# Side-chain swaps in a minibinder against dCMP deaminase

The binder covers a helical face of dCMP deaminase where isoleucines lie among lysines, along with a neighboring strand and loop residues. It is a 92-residue minibinder that meets this surface with its third and fourth helices. All structures and outcomes here are computed rather than measured, so real binding may differ.

Target sequence: MNCEIYKKKDIIYMNKAIKYSKLSYCKNKKVGAIIVKNHRIISYGYNGTPSGFDNICEDQNGNTKWYVLHAEANAILKMAFSSKSCKDSYLYITHSPCKECSKLIHQSKIKRVVYLHKYSEKNDGLNFLKKSKIIIHKLIY

Starting binder: SKEKVLYFARKLGRAVKNKDYSANKEILKDFKEVIEIYKKSGTSEYMIEIFKGLYEDVAKLFEKADKGEVSDEEEEWVEAIGELFEMLAEKQ

This is the structural model for those sequences.
Amino acid sequence: MNCEIYKKKDIIYMNKAIKYSKLSYCKNKKVGAIIVKNHRIISYGYNGTPSGFDNICEDQNGNTKWYVLHAEANAILKMAFSSKSCKDSYLYITHSPCKECSKLIHQSKIKRVVYLHKYSEKNDGLNFLKKSKIIIHKLIY
Amino acid sequence: SKEKVLYFARKLGRAVKNKDYSANKEILKDFKEVIEIYKKSGTSEYMIEIFKGLYEDVAKLFEKADKGEVSDEEEEWVEAIGELFEMLAEKQ
Repeated sequence: MNCEIYKKKDIIYMNKAIKYSKLSYCKNKKVGAIIVKNHRIISYGYNGTPSGFDNICEDQNGNTKWYVLHAEANAILKMAFSSKSCKDSYLYITHSPCKECSKLIHQSKIKRVVYLHKYSEKNDGLNFLKKSKIIIHKLIY
Repeated sequence: SKEKVLYFARKLGRAVKNKDYSANKEILKDFKEVIEIYKKSGTSEYMIEIFKGLYEDVAKLFEKADKGEVSDEEEEWVEAIGELFEMLAEKQ
């Protein structure tokens, strides 16, 4: 019965994820993510190299380096430094998660995933989340 | 029209950042005008109803601000509203 409230919140929180994506120094694609629980943003992330690495995401051939972390992975892993949990939280990501990140999303007990753009034609990440009984919503506005 | 939306968004953001709600009536008037701009430009009725709901959220914050009752959560929310309209104006 609160569909209007969710839609307002989804639009506002996706805009926050978009703003975080602009912090990414990666050239091939800029992805942003936030985690929301109890009406608060409890984590955020953008795609980038690990802490202690230089800020160069692409190799000399222009390919994304294998150790570049995805936005949603960074957002989830940031919770390891906090007393808060992802359990029953909402994840907002600018691009749909890959199959590897979908496993992390499942294991973090995230309840709902909202995405704006499909990252690729492959649906294996989204299909995994559906099997995990995680609520998935593509935001259209 | 783009300039008017940006002016509104920045004024709202500045008010929340500075905790200065002295121009609340002017900001609400500007917000109504911004909603009419989007309505006339062909924005869907669905999105217009969303914008009206956001207007009510700002109005409620301003009412609470007159009583000194605004929470940090409410200010974060309204700041995010301003950020949304700034982004929307840049996409025009």

Every swap is made in the binder, on the running best, which at first is the starting design.

## Glutamate 49 to histidine, tryptophan 77 to aspartate

Glu49 in helix 3 has no stable target contact, while Trp77 in helix 4 rests against the target's Lys8, Lys9, Ile12 and Tyr13. What does replacing both do?

The mutant is predicted to bind far more weakly and cannot be placed reliably. Losing the aromatic cover over Ile12 is a plausible cause, though neither swap is tested alone.

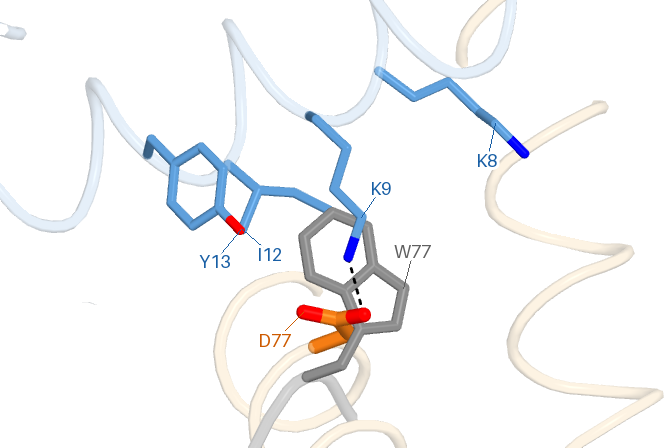
Tryptophan 77 to aspartate, with the old side chain gray, the new one orange, and target Lys8, Lys9, Ile12 and Tyr13 blue. Here and below, any dashes link polar atoms that lie close in one sampled model; some don't hold up in repeat predictions, and the text doesn't count them.

## Asparagine 18 to lysine, tryptophan 77 to tyrosine

The binder's Asn18, in helix 1, makes no lasting target contact. What if it changes while Trp77's ring, over target Ile12 and its neighbors, shrinks?

Computed binding holds level, and neither swap is kept. Lys18 finds no partner, while Tyr77 retains target Lys9 and Ile12, suggesting that a smaller ring suffices.

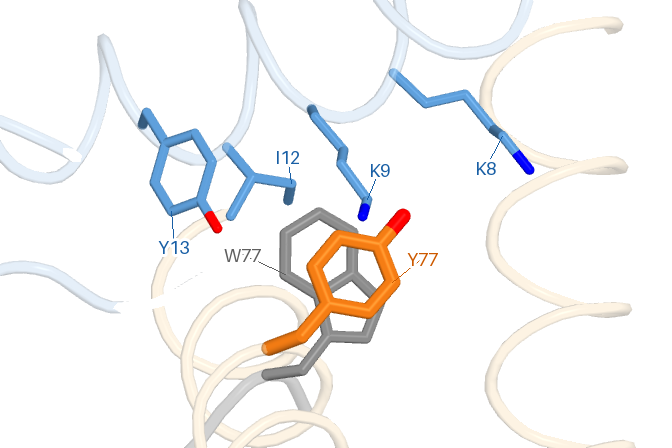
Tryptophan 77 to tyrosine beside target Lys8, Lys9, Ile12 and Tyr13.

## Aspartate 72 to glutamate

Asp72 in helix 4 has no regular partner on the target. Does a longer acid matter?

Predicted binding is about the same, so Asp72 stays. Glu72 only grazes target Arg40, probably too lightly to count.

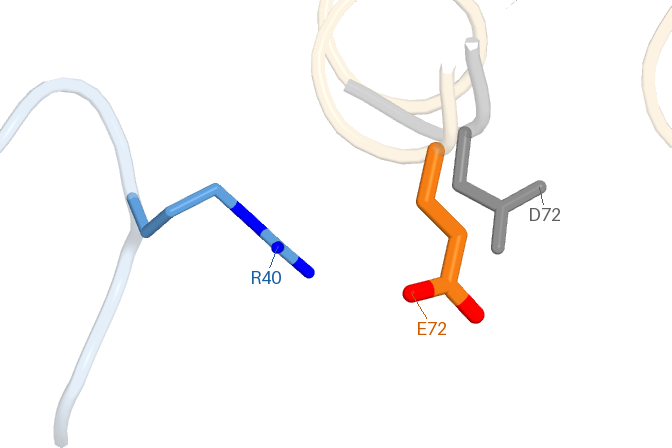
Aspartate 72 to glutamate near target Arg40.

## Tyrosine 46 to asparagine, glycine 53 to arginine

In helix 3, Tyr46 leans on target Lys7 and Gly53 brushes target Lys8. How does this mutant fare?

It shows a large predicted loss, with no dependable binding position. Removing the ring may cost packing, or arginine may repel Lys8.

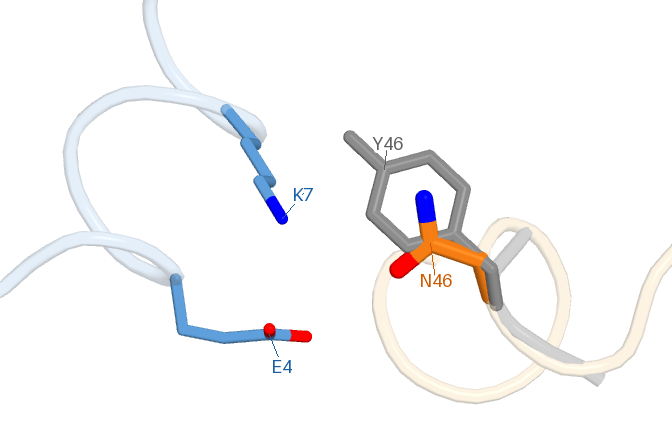
Tyrosine 46 to asparagine, overlaid on the earlier pose, with target Glu4 and Lys7.

## Glutamate 83 to lysine, leucine 84 to lysine

In helix 4, Glu83 forms salt bridges with target Lys16 and Lys19, and Leu84 lies against target Ile11, Ile12 and Asn15. What happens with lysines here?

Computed binding goes down sharply, and the complex is uncertain. Charge repulsion at 83 and a charge buried among isoleucines at 84 could each contribute.

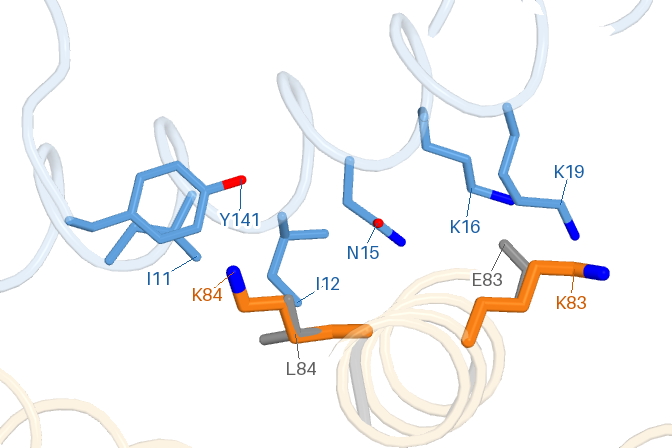
Leucine 84 and glutamate 83 to lysine, overlaid on the earlier pose, with target Ile11, Ile12, Asn15, Lys16 and Lys19.

## Glycine 53 to leucine, isoleucine 81 to asparagine

Gly53 only skims target Lys8, as helix 4's Ile81 does target Ile12. What follows from changing both?

By the model, this mutant is much less likely to bind and has no clear placement. Such light contacts do not explain this; the binder's own helix packing may be disturbed.

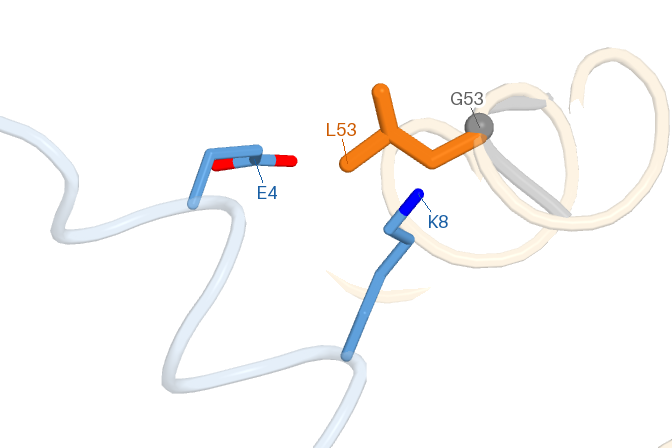
Glycine 53 to leucine, overlaid on the earlier pose, with target Glu4 and Lys8.

## Aspartate 57 to leucine, leucine 84 to alanine

Asp57 in helix 3 forms a salt bridge with target Lys8, and Leu84 covers target Ile11, Ile12 and Asn15. How do these nonpolar replacements compare?

A far weaker binder is expected, with no reliable fit. Leucine cannot pair with a charge and alanine covers little surface, so either could be responsible.

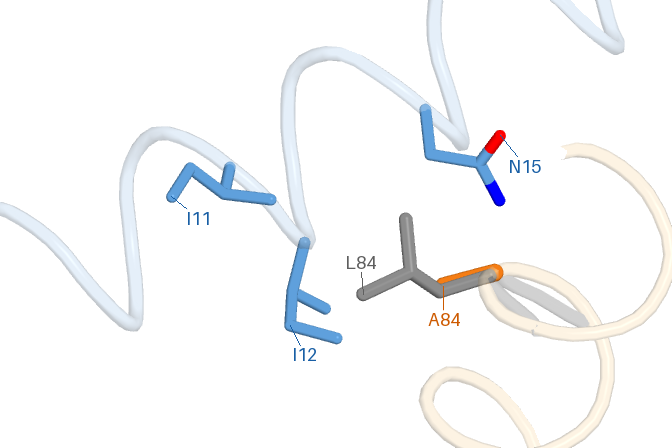
Leucine 84 to alanine, overlaid on the earlier pose, with target Ile11, Ile12 and Asn15.

## Glutamate 73 to aspartate, alanine 80 to valine

In helix 4, Glu73 rests on target Arg40, and Ala80 just reaches target Ile12 and Lys16. Which way does computed binding move?

It goes down, leaving the arrangement uncertain. The shorter acid may miss Arg40, or valine, which branches near the backbone, may suit the helix poorly.

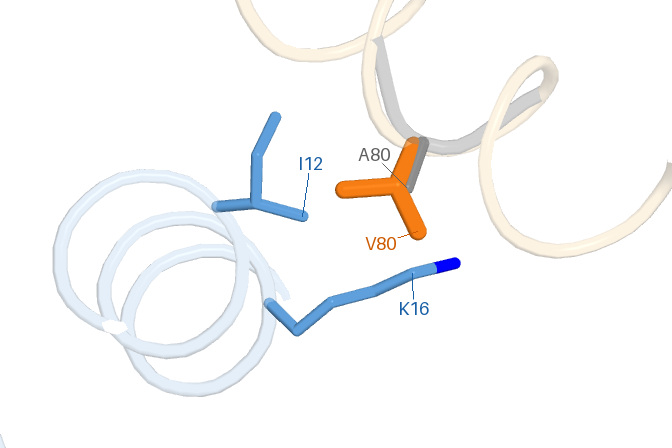
Alanine 80 to valine, overlaid on the earlier pose, with target Ile12 and Lys16.

## Aspartate 57 to glutamine, glutamate 73 to glutamine

Asp57 pairs with target Lys8, and Glu73 lies along target Arg40. What do neutral amides do in their place?

They bring a large predicted loss and no trustworthy complex. This basic surface probably favors negative charge at one or both positions.

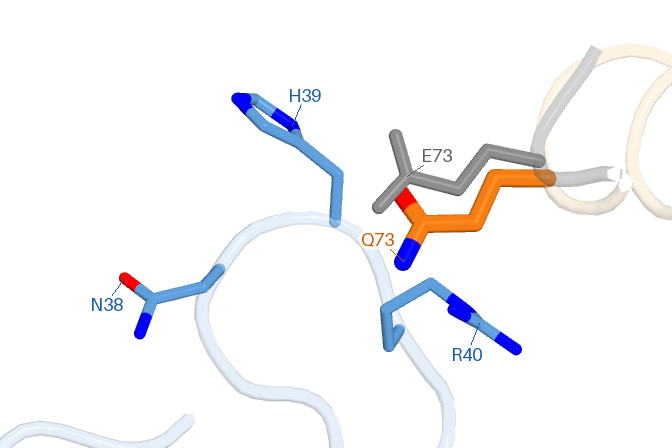
Glutamate 73 to glutamine, overlaid on the earlier pose, with target Asn38, His39 and Arg40.

## Tryptophan 77 to tyrosine, leucine 84 to tyrosine

Trp77 and Leu84 both touch target Ile12, with Leu84 also meeting Ile11 and Asn15. How does a pair of tyrosines fare?

The mutant is predicted to bind far more tightly and becomes the running best. Tyr77 contacts target Lys9 and Ile12, and Tyr84 keeps leucine's partners. The binder's Ala80 now meets target Lys16, while its Glu76 touches target Ile41 and hydrogen-bonds to that residue's backbone.

Since Tyr77 made little difference in its earlier pairing, broader coverage by Tyr84 may matter, but the swaps could also act together.

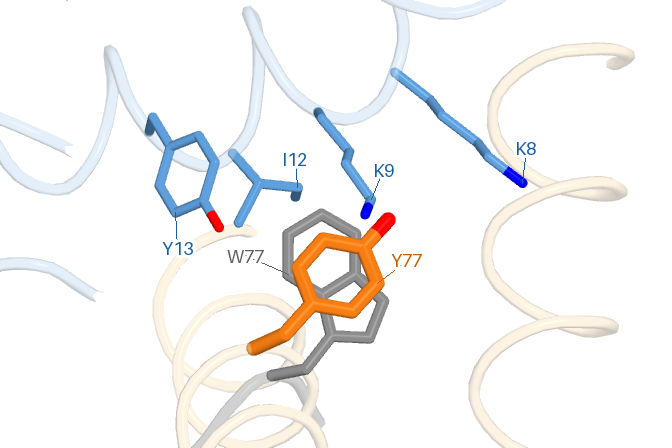
Tryptophan 77 to tyrosine among target Lys8, Lys9, Ile12 and Tyr13.

## Alanine 80 to leucine

Ala80 now sits against target Lys16. What does a larger nonpolar side chain do?

It gives a predicted gain and joins the running best. Leu80 reaches target Ile12, Tyr13, Lys16 and Ile41, apparently filling a largely nonpolar hollow between helix and strand. Glu76 also settles against target Arg40.

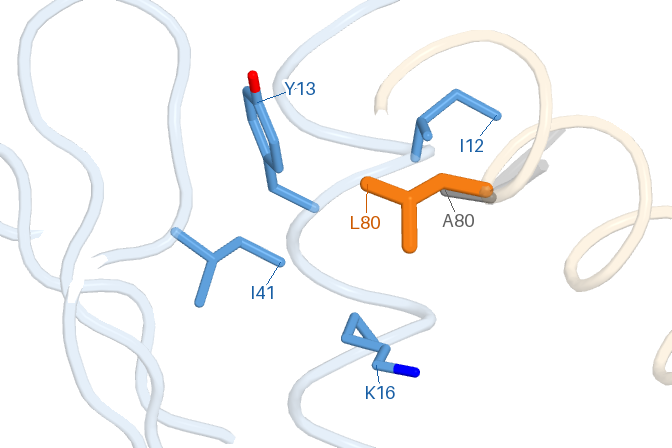
Alanine 80 to leucine with target Ile12, Tyr13, Lys16 and Ile41.

## Leucine 80 to glutamate

Leu80 touches target Ile12, Tyr13, Ile41 and the positively charged Lys16. How does an acid compare?

Computed binding falls steeply. Glu80 forms a salt bridge with Lys16 and keeps Ile12, but loses Tyr13 and Ile41, and contacts elsewhere shift. The charge pair seemingly cannot repay the lost nonpolar packing.

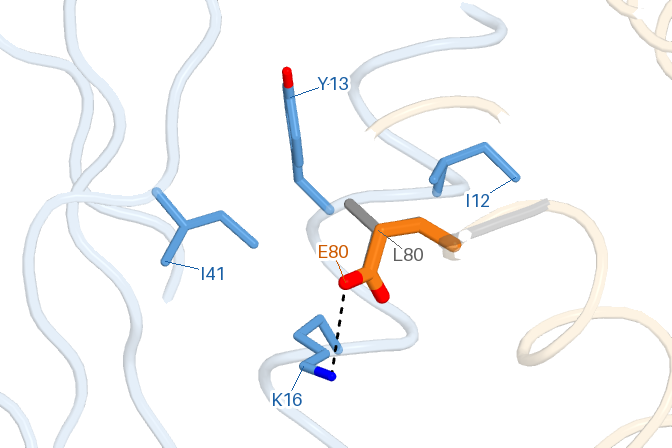
Leucine 80 to glutamate with target Ile12, Tyr13, Lys16 and Ile41.

## Aspartate 57 to glutamate

Asp57 pairs with target Lys8. What if the same charge sits on a longer side chain?

The mutant is predicted to bind more weakly. Glu57 loses the salt bridge and hardly meets Lys8, suggesting that length matters alongside charge.

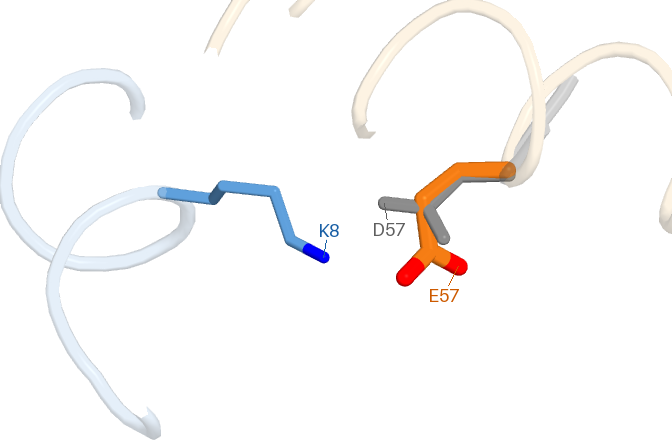
Aspartate 57 to glutamate beside target Lys8.

## Glutamate 76 to glutamine

Glu76 in helix 4 lies against target Arg40 in a salt bridge and hydrogen-bonds to target Ile41's backbone. What does removing its charge do?

Predicted binding is essentially unchanged, and Glu76 stays. Gln76 gives up Arg40 but touches Ile41 and keeps the hydrogen bond, so the salt bridge appears dispensable.

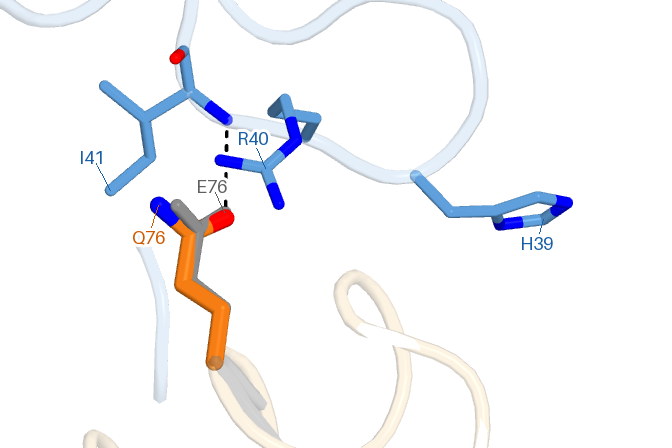
Glutamate 76 to glutamine near target His39, Arg40 and Ile41.

## Leucine 80 to aspartate

Leu80 spans target Ile12, Tyr13, Lys16 and Ile41. How does a short acid fare here?

This is expected to be a much weaker binder. Asp80 retains only Lys16, with a salt bridge, and Glu73 gains one to target Arg40 as some other contacts drop away. As with glutamate, lost nonpolar packing is the likely cost.

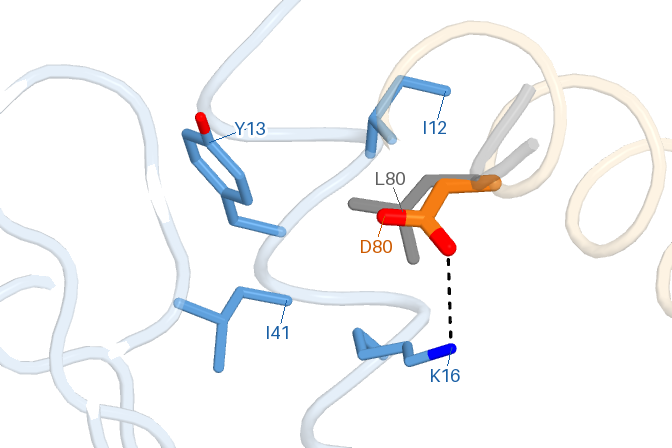
Leucine 80 to aspartate with target Ile12, Tyr13, Lys16 and Ile41.

## Tyrosine 46 to phenylalanine

Tyr46 rests on target Lys7. Does its hydroxyl matter?

Computed binding scarcely moves, so Tyr46 remains. Phe46 keeps Lys7 and adds target Tyr141, which suggests that the ring serves without the hydroxyl.

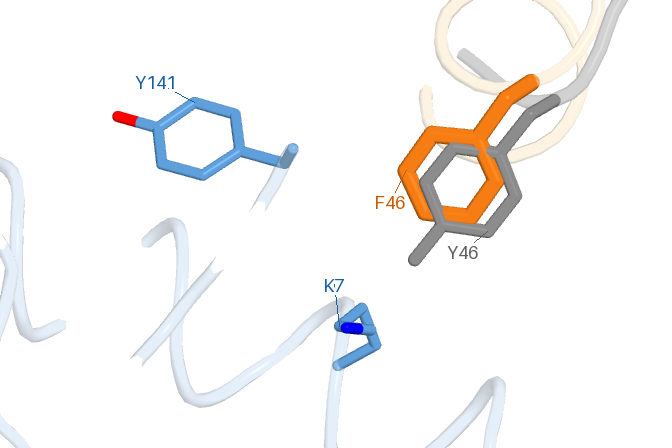
Tyrosine 46 to phenylalanine beside target Lys7 and Tyr141.

## Glutamate 76 to isoleucine

Glu76 engages target Arg40 and the backbone of Ile41. What happens with a nonpolar replacement?

The model finds binding far less likely and offers no firm placement. Unlike glutamate and glutamine, isoleucine has no side-chain group for hydrogen bonding, which may explain the difference.

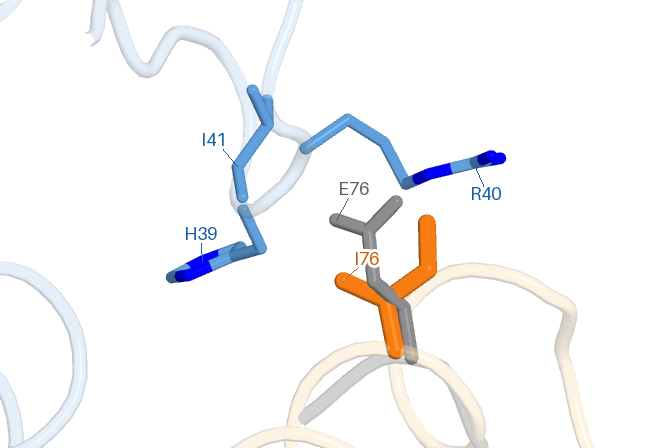
Glutamate 76 to isoleucine, overlaid on the earlier pose, with target His39, Arg40 and Ile41.

## Methionine 47 to tyrosine

Met47 in helix 3 nestles against target Ile11 and Tyr141. What does an aromatic ring change?

There is no clear predicted gain or loss, and Met47 stays. Tyr47 trades that packing for a hydrogen bond to Tyr141's backbone, perhaps an even exchange.

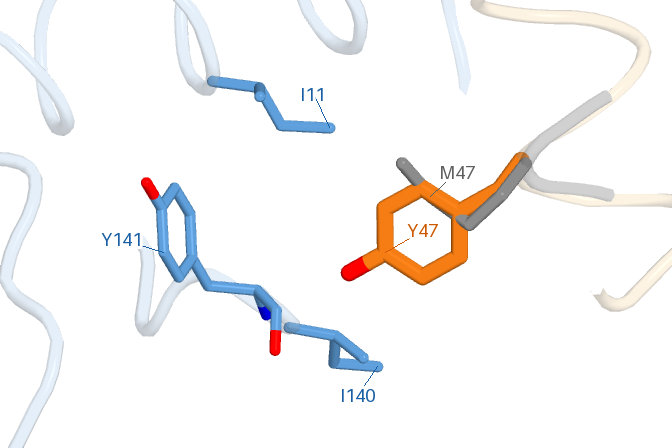
Methionine 47 to tyrosine near target Ile11, Ile140 and Tyr141.

## What this target wants from a binder

The overall best combines tryptophan 77 to tyrosine, alanine 80 to leucine and leucine 84 to tyrosine. It is predicted to bind far more tightly than the start, with a confidently modelled interface.

Final binder: SKEKVLYFARKLGRAVKNKDYSANKEILKDFKEVIEIYKKSGTSEYMIEIFKGLYEDVAKLFEKADKGEVSDEEEEYVELIGEYFEMLAEKQ

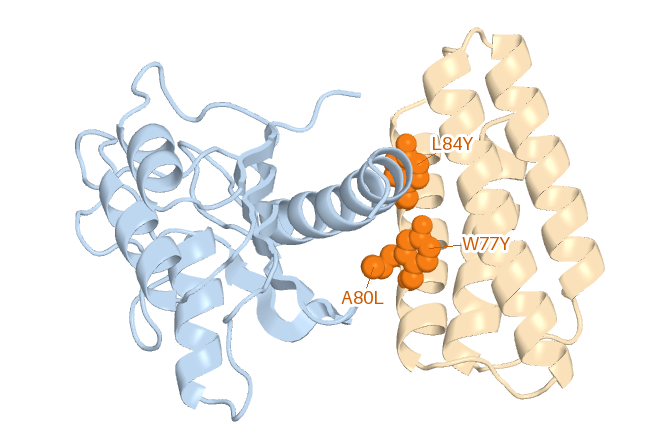
The final complex, with the target pale blue, the binder pale orange and the side chains that differ from the start as orange spheres.

The predictions favor nonpolar and aromatic cover around target Ile11 and Ile12: leucine at binder position 80, flanked by tyrosines at 77 and 84. The binder's Ile50, Leu54 and Met87 add packing, though they are never varied. Position 46 accepts tyrosine or phenylalanine, and 47 methionine or tyrosine.

Around that center, the predictions favor aspartate at 57 for target Lys8, and glutamate or glutamine at 76 for target Ile41's backbone. The binder's Glu73, Glu83, Gly53 and Ile81 seem worth keeping, though the evidence comes only from paired swaps. They argue against acids at 80, even with a new salt bridge, against isoleucine at 76 and, less certainly, against adding positive charge opposite the target's lysines.